# Antibody Fv variants against a gammaproteobacterial periplasmic protein

The starting design was an antibody Fv that sat across several strands and adjoining loops of a periplasmic protein from Gammaproteobacteria. Every structure and effect on binding described here was computed by a predictive model, and none was measured.

Target, possibly one domain of the full protein: MKKLIAIIALLGFVSFAQANDSFVVNAKFYDDKNLIGSPTLVVNSNEEASVSVDNSYSFALTVTPIDDSTVSLATDLKLGGKHMAPSLVVELGKEASINLDGKELSVLVSKSIS

Starting Fv: VH: QVQLVQSGAEVKKPGSSVKVSCKASGGTLYDSYVSWVRQAPGQGLEYLGYIVVKSDDTNYNEKFKGRVTITADKSTSTAYMELSSLRSEDTAVYYCARRRLRTPGRPGNEEVWGQGTMVTVSS VL: DVVMTQSPLSLPVTLGQPASISCRSSQSLDISDGNTRLNWFQQRPGQSPRRLIYKVSNRDSGVPDRFSGSGSGTDFTLKISRVEAEDVGVYYCMQSLFLPFTFGQGTKLEIK

A model of the two together, with the target as the first chain:
């Protein structure tokens, strides 16, 4: 049945633009205003990515698009003996910083198309 | 302008499920972010979750994780919220709310609410 | 979850007088991109909620300019410069930065 394949191919163009979106995430972690780490991650939409540095931090995140300017982030950060897992809404292309109990998480999320 | 019309009131037994519909008229839901909020009698507002209609991406309040499912039918411009394993404390008015996704050239962030659907859960 | 706490919970006001409602969040809603996601809703008796204010201070379309919002960090305020009869109802603050989004418990505004 070639009709379903043709429909999938057309939806594939639309889905390809949406389903295969990738993001570059520049993260910074501060503990009492001291920069602890500044990793860069490349993540696909709705796929978890993580990084860790022994005796320093571990960081995991999932990016889910909302619209052309906005995404939701699910994060998991272990820093300075504390475990924090905020989920929040941020704008693409703008550095967004939040303070959680003296720890600061800063993220800059950009769409990766290069 | 877009209006949201919700399905009618329902009376349910504990342990059953309910599915509330939210249909857009005067426009489409395709370019929309649809939220679901409930209000128990005489109480405040409680957020359930949302769906981004064009992508079907969802987010659910963990309080309801495993019991709530939010979907949308793009062709009928209708969003749905299904709540399973109903308990008496789920008795509430359930609202849908729509906000248009931001696009270039459209700065407005207009939000529209449905009329509410009373769901009563009783033995 | 971020807890939103409103004060007062009941607010009787004389017609034509100002009203002020406070909202406090359990953690800072400051975000460096300038988009503090604090919203205010009105629910008139027997009606669905209606958003009045988004991003602290921006009025939605059709909201009279007697409504204004302000604040930052954990402390936010909704003001009505001159209360009118149609302003009777319950007012909710709501944060839309952290998931899940959360509402305050509501402030019932009544005419004395």
């Amino acid at each position: 049945m070639k009709k379903l394949i043709a429909i999938i191919a057309l939806l594939g163009f639309v889905s390809f633009a949406q389903a295969n979106d990738s993001f570059v995430v520049n993260a910074k972690f501060y503990d009492d205003k001291n920069l602890i780490g500044s990793p860069t991650l490349v993540v696909n939409s709705n796929e978890e990515a993580s990084v860790s540095v022994d005796n320093s931090y571990s960081f995991a995140l999932t990016v889910t698009p909302i619209d052309d300017s906005t995404v939701s982030l699910a994060t998991d950060l272990k820093l300075g003996g504390k475990h924090m897992a905020p989920s929040l809404v941020v704008e693409l292309g703008k550095e967004a910083s939040i303070n959680l109990d003296g720890k600061e998480l800063s993220v800059l999320v950009s769409k990766s198309i290069s | 302008q877009v209006q949201l019309v919700q399905s009618g009131a329902e009376v349910k037994k504990p342990g059953s499920s309910v599915k509330v519909s939210c249909k857009a008229s005067g426009g489409t839901l395709y370019d929309s972010y649809v939220s679901w909020v409930r209000q128990a009698p005489g109480q405040g507002l409680e957020y359930l979750g949302y769906i981004v209609v064009k992508s079907d991406d969802t987010n659910y309040n963990e309080k309801f994780k495993g019991r709530v499912t939010i979907t949308a039918d793009k062709s009928t411009s209708t969003a749905y919220m299904e709540l399973s394993s109903l308990r008496s404390e789920d008795t509430a008015v359930y609202y849908c709310a729509r906000r248009r996704l931001r696009t270039p050239g459209r700065p407005g962030n207009e939000e529209v609410w449905g009329q509410g659907t009373m769901v009563t859960v009783s033995s | 979850d971020v807890v939103m706490t409103q004060s007062p919970l009941s607010l009787p006001v004389t017609l034509g007088q100002p009203a002020s409602i406070s909202c406090r969040s359990s953690q800072s809603l400051d975000i460096s991109d300038g988009n503090t996601r604090l919203n205010w809703f009105q629910q008139r008796p027997g009606q669905s909620p209606r958003r009045l204010i988004y991003k602290v201070s921006n009025r939605d379309s059709g909201v009279p300019d007697r409504f204004s919002g302000s604040g930052s960090g954990t402390d936010f305020t909704l003001k009505i410069s001159r209360v009118e009869a149609e302003d009777v109802g319950v007012y909710y603050c709501m944060q839309s930065l952290f998931l899940p989004f959360t509402f305050g418990q509501g402030t019932k505004l009544e005419i004395k």

H: and L: mark the binder's heavy and light chains, and residues without a prefix belong to the target. Numbering is sequential along each chain.

The heavy chain gathered H:Tyr33, H:Val52 and H:Leu101 around target Ile66. CDR-L3 paired backbone to backbone with the target strand at Ser87 and Val89, while CDR-L1 lay over Lys94 to Ser97. Target Glu91 made salt bridges with H:Arg102 and L:Lys55, with the like charge of L:Asp33 close by. Each round modified the best design so far, called the template.

## Round 1: H:Tyr30→Thr and H:Arg102→Tyr

H:Tyr30 in CDR-H1 had no consistent contact with the target. H:Arg102 in CDR-H3 made a backbone hydrogen bond to Asp67, a hydrogen bond to Ser69 and a salt bridge with Glu91.

Bearing both substitutions, the binder was predicted to bind less strongly, and the template stayed. The model could not place this variant reliably. An aromatic ring may have suited the polar, acidic patch poorly, but neither substitution was tested alone.

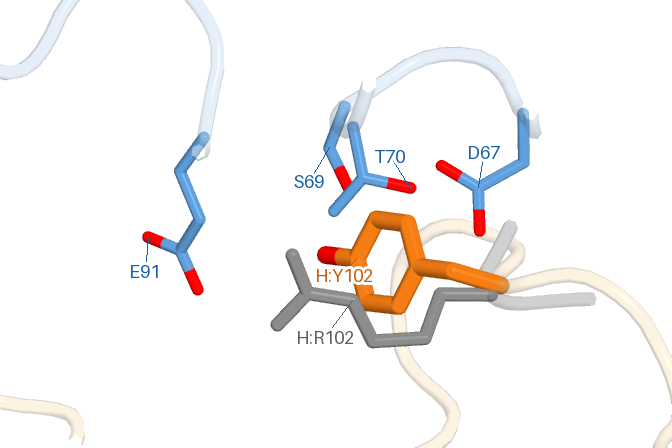
H:Arg102→Tyr near target Asp67, Ser69, Thr70 and Glu91, with the old side chain gray, the new one orange and the target's residues blue. Throughout, dashed lines are the polar contacts of just the one model drawn; only those that persist from model to model count as bonds in the text.

## Round 2: L:Leu97→Thr

L:Leu97 in CDR-L3 rested against target Leu88 and shared a backbone hydrogen bond with Val89.

The model suggested that threonine enhanced recognition of the target, and this variant became the template. The bond to Val89 survived, while the Leu88 contact passed to L:Ile31, which also paired with the backbone of Ser97. L:Asp33 traded its charge repulsion with Glu91 for a hydrogen bond to that residue's backbone, although H:Arg102 and L:Lys55 lost their salt bridges. Threonine is small and favors extended backbones, so it may have supported the strand pairing while letting CDR-L1 settle closer.

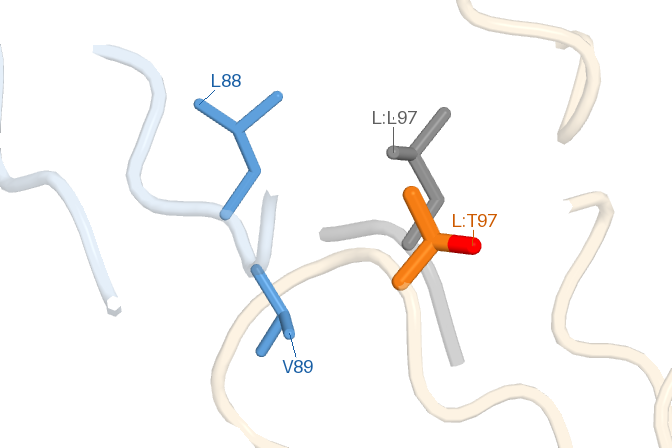
L:Leu97→Thr beside target Leu88 and Val89.

## Round 3: L:Arg37→Tyr

In the template, L:Arg37 of CDR-L1 lay against target Val89 and hydrogen-bonded to its backbone.

According to the model, tyrosine greatly weakened the interface, so it was dropped. No dependable bound structure emerged. Arginine offers hydrogen bond donors on a flexible arm, and a rigid phenol probably could not reach the strand in the same way.

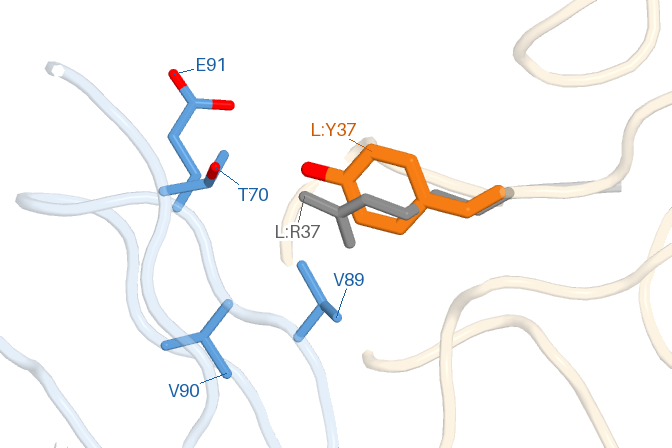
L:Arg37→Tyr with target Thr70, Val89, Val90 and Glu91.

## Round 4: L:Thr97→Trp

L:Thr97 met the target through its main chain, which hydrogen-bonded to that of Val89.

With tryptophan here, the binder was expected to grip far worse, and threonine was retained. The indole reached Leu88, the Val89 bond held, and L:Arg37 and L:Lys55 gained salt bridges with Glu91. However, L:Ile31 lost its contacts with Leu88 and Ser97, and L:Ser32 lost its bond to Ser97. Taken with round 2, this suggested that bulk at this position competed with CDR-L1 for room, at a cost the salt bridges did not repay.

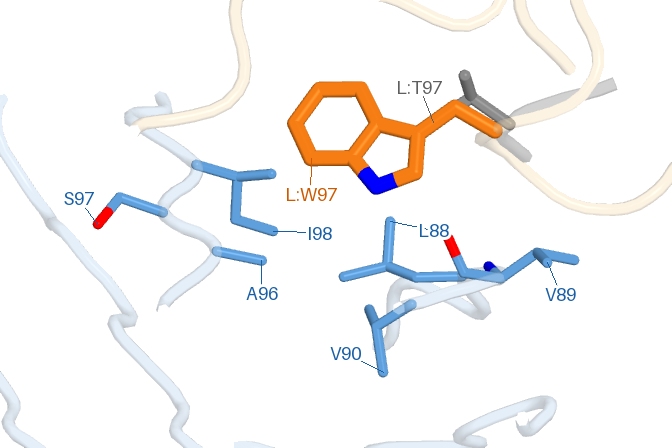
L:Thr97→Trp amid target Leu88 to Val90 and Ala96 to Ile98.

## Round 5: L:Ile31→Trp

L:Ile31 in CDR-L1 nestled against target Leu88 and Ala96, its backbone paired with Ser97.

When it came to tryptophan at this site, predicted binding got much worse, and isoleucine stayed. The variant's placement was too uncertain to read contacts from. Most likely the space between the two target strands was too tight for an indole.

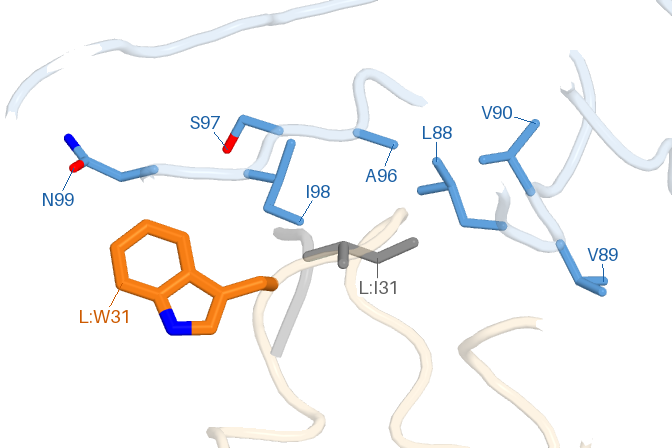
L:Ile31→Trp facing target Leu88 to Val90 and Ala96 to Asn99.

## Round 6: L:Asn35→Asp

L:Asn35 in CDR-L1 hydrogen-bonded to target Glu91. Aspartate has nearly the same shape but carries a negative charge.

The computed outcome for binding was an improvement, and the substitution joined the template. L:Asp35 lay against Glu91, a pairing of like charges that does not itself explain the gain. Around it, H:Arg102 and L:Arg37 formed salt bridges with Glu91, and L:Asp33 made a backbone hydrogen bond to Lys94. Hydrogen bonds from L:Ser32 to Ser97, L:Asp33 to Glu91 and L:Arg37 to Val89 disappeared. Perhaps the new carboxylate helped organize the nearby arginines, which in turn offset the repulsion.

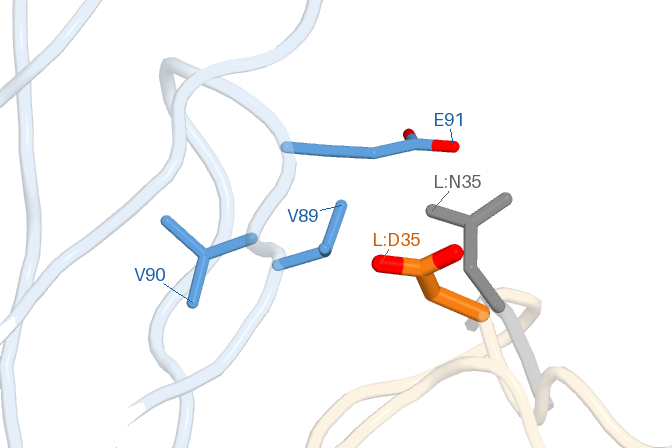
L:Asn35→Asp next to target Val89, Val90 and Glu91.

## Round 7: H:Asp57→Leu and L:Thr97→Leu

H:Asp57 in CDR-H2 hydrogen-bonded to target Asn46 and leaned on Thr64, while L:Thr97 paired with the Val89 backbone.

Bearing both leucines, the binder was predicted to bind much less strongly, and neither was kept. The model found no convincing arrangement for the complex. Leucine had already trailed threonine at the light-chain site, and a greasy side chain beside polar Asn46 may have added a penalty, but their shares could not be separated.

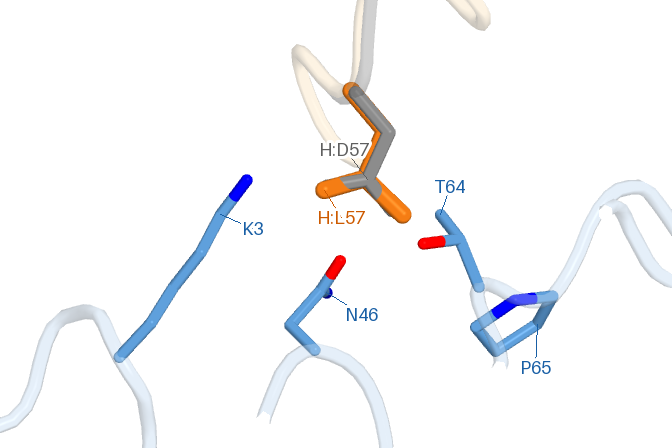
H:Asp57→Leu, overlaid on the template's pose, with target Lys3, Asn46, Thr64 and Pro65.

## Round 8: L:Phe98→Asp

The ring of L:Phe98 in CDR-L3 covered target Leu88 and Ile98.

The model suggested that aspartate severely hindered recognition, leaving no trustworthy binding mode, so phenylalanine remained. The likely reason was that a short carboxylate could not cover this hydrophobic patch and would be costly to bury against it.

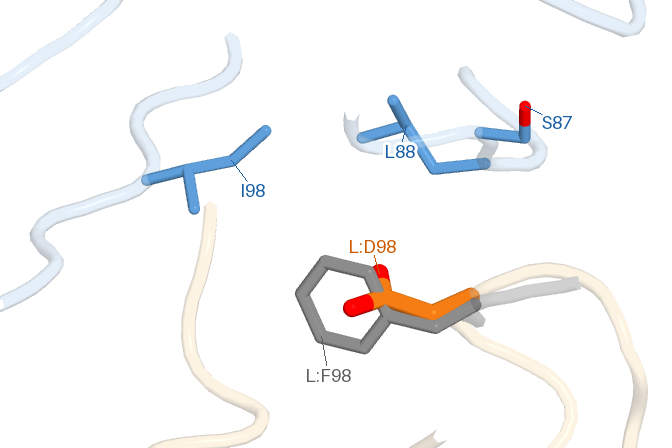
L:Phe98→Asp, superposed on the template's pose, with target Ser87, Leu88 and Ile98.

## Round 9: L:Ser32→Lys

By this point, L:Ser32 in CDR-L1 only grazed target Lys94, Glu95 and Ala96.

The model said lysine weakened the interface, and it was not carried forward. It did lie along Glu95 and form a salt bridge with it. But L:Asp33 swapped its backbone bond from Lys94 to Glu95, bringing those acids close, and L:Ile31 lost its pairing with Ser97. As in round 4, a new salt bridge seemed to come at the expense of the loop's fit.

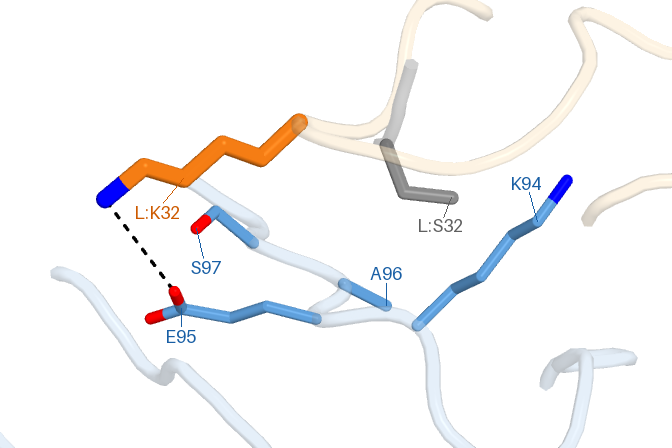
L:Ser32→Lys alongside target Lys94, Glu95, Ala96 and Ser97.

## Round 10: H:Tyr33→Leu and H:Arg102→Gln

H:Tyr33 in CDR-H1 pressed on target Ile66. H:Arg102 lay against Asp67 with a backbone hydrogen bond to it, hydrogen-bonded to Thr70 and formed a salt bridge with Glu91.

With this pair, the binder was predicted to grip better, and both substitutions entered the template. H:Leu33 only brushed Ile66, and H:Gln102 kept just the backbone bond to Asp67. These thinner contacts did not explain the gain, and neither substitution could be credited alone. The arginine's salt bridge was evidently dispensable in this combination.

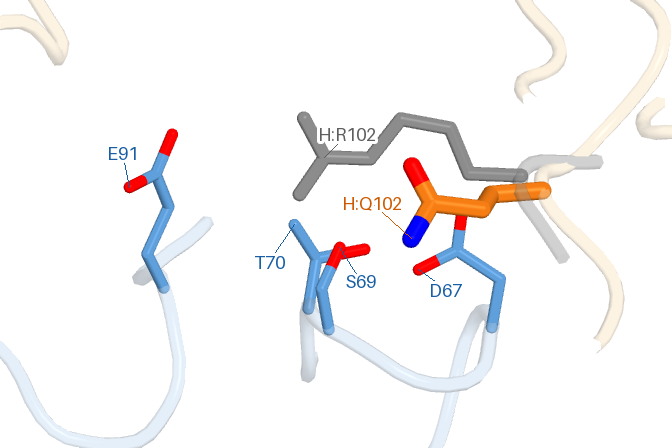
H:Arg102→Gln near target Asp67, Ser69, Thr70 and Glu91.

## Round 11: H:Asp57→Ser

H:Asp57 still hydrogen-bonded to target Asn46 and rested on Thr64.

As for serine here, modelled binding stayed about where it was, and the template kept aspartate. The shorter side chain only skimmed both target residues, so those contacts probably contributed little. Their loss alone was therefore an unlikely explanation for round 7.

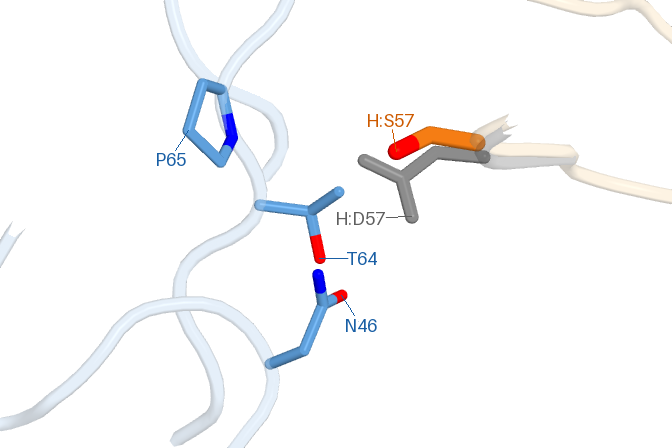
H:Asp57→Ser beside target Asn46, Thr64 and Pro65.

## Round 12: H:Val52→Trp and L:Lys55→His

H:Val52 in CDR-H2 sat against target Ile66, and L:Lys55 in CDR-L2 had a salt bridge with Glu91 in this template.

The predicted outcome was a steep decline in binding, and both were discarded. Tryptophan contacted Ile66 and Asp67, while histidine made no lasting contact. H:Leu33 and H:Tyr50 closed on Ile66, and H:Lys54 formed a salt bridge with Asp68. Meanwhile CDR-H3 loosened: H:Leu101 left Ile66, H:Gln102 lost its bond to Asp67, and H:Pro104 left Asp68. Crowding by the indole, loss of the lysine's charge, or both could have been responsible.

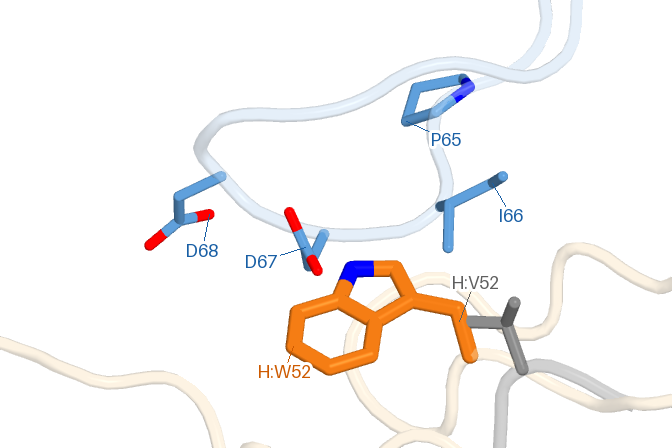
H:Val52→Trp with target Pro65, Ile66, Asp67 and Asp68.

## Round 13: L:Asp30→Leu and L:Ile31→Leu

In CDR-L1, L:Asp30 made only glancing contact with target Ser97. L:Ile31 touched Leu88 and Ala96 and paired with the Ser97 backbone.

Bearing these substitutions, the binder was computed to bind less strongly, so the template stood. Both leucines preserved their predecessors' contacts, but L:Asp33 lost its bond to Lys94 and L:Arg37 its salt bridge with Glu91. Either substitution might have subtly reshaped the loop, with the cost appearing further along it.

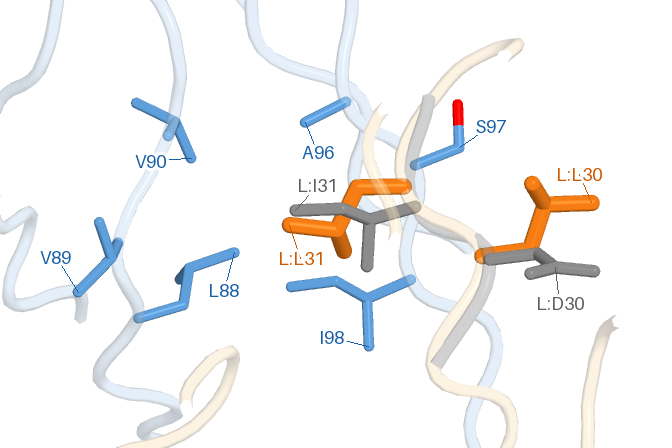
L:Asp30→Leu and L:Ile31→Leu opposite target Leu88 to Val90 and Ala96 to Ile98.

## Round 14: L:Asp33→Leu

L:Asp33 in CDR-L1 engaged target Lys94 through a backbone hydrogen bond.

The model suggested that leucine did not appreciably affect recognition, and the template was unchanged. The bond persisted, as would be expected of a main-chain contact with little need for a particular side chain.

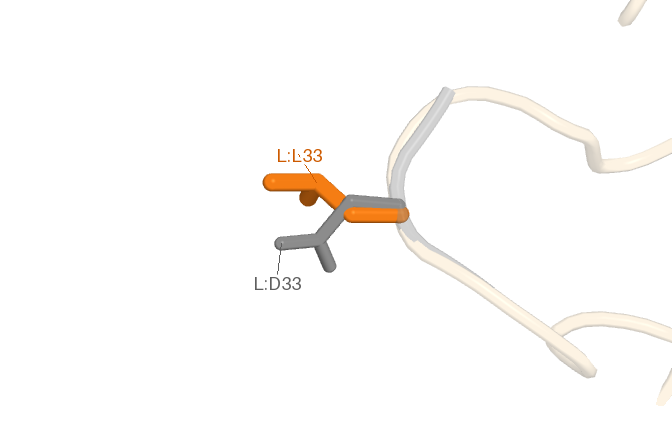
L:Asp33→Leu, with no target residue near enough to be drawn.

## Round 15: L:Asp33→Glu

Glutamate kept the charge but lengthened the side chain of L:Asp33, whose backbone bonded to target Lys94.

The model said this left the interface about as strong as before, so aspartate stayed. The Lys94 bond held again, and L:Ser32 gained a contact with Ala96. Similar results for acidic and hydrophobic residues suggested that this side chain mattered little.

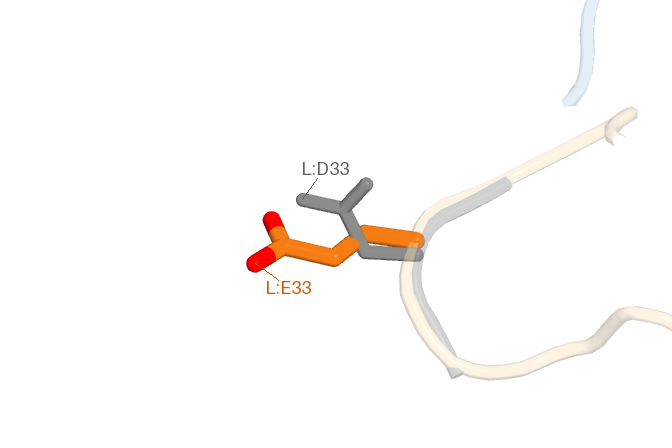
L:Asp33→Glu, with no target residue within drawing distance.

## The best design and what the target favors

The best design was the template from round 10, carrying H:Tyr33→Leu, H:Arg102→Gln, L:Asn35→Asp and L:Leu97→Thr. Its predicted binding ranked far above that of the start, and its interface was modelled with confidence.

Final Fv: VH: QVQLVQSGAEVKKPGSSVKVSCKASGGTLYDSLVSWVRQAPGQGLEYLGYIVVKSDDTNYNEKFKGRVTITADKSTSTAYMELSSLRSEDTAVYYCARRRLQTPGRPGNEEVWGQGTMVTVSS VL: DVVMTQSPLSLPVTLGQPASISCRSSQSLDISDGDTRLNWFQQRPGQSPRRLIYKVSNRDSGVPDRFSGSGSGTDFTLKISRVEAEDVGVYYCMQSTFLPFTFGQGTKLEIK

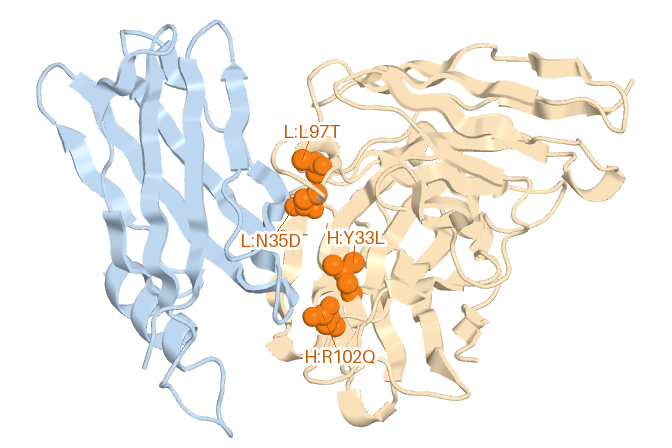
The whole final complex, with the target pale blue, the binder pale orange and side chains that differ from the start as orange spheres.

The predictions favored a binder that paired with the target's backbone, through L:Thr97 and L:Leu99 at Val89 and Ser87, and through L:Ile31 at Ser97. The hydrophobic patch of Leu88, Ala96 and Ile98 was best served by the moderate aliphatic bulk of L:Ile31 and the ring of L:Phe98, with small L:Thr97 apparently leaving them room. Around Glu91, the preferred arrangement combined positive L:Arg37 and L:Lys55 with L:Asp35.

On the heavy chain, the favored design held Ile66 with aliphatic H:Val52 and H:Leu101, and Asp67 through the backbone of H:Gln102, which was tested only together with H:Leu33. There was some freedom at H:Asp57, which tolerated serine, and at L:Asp33, which tolerated leucine or glutamate.

The predictions argued against tryptophan in place of L:Ile31 or L:Thr97, tyrosine in place of L:Arg37, an acid in place of L:Phe98 and, less certainly, extra bulk at H:Val52. They also disfavored gaining a salt bridge at the price of the backbone pairing with Ser97.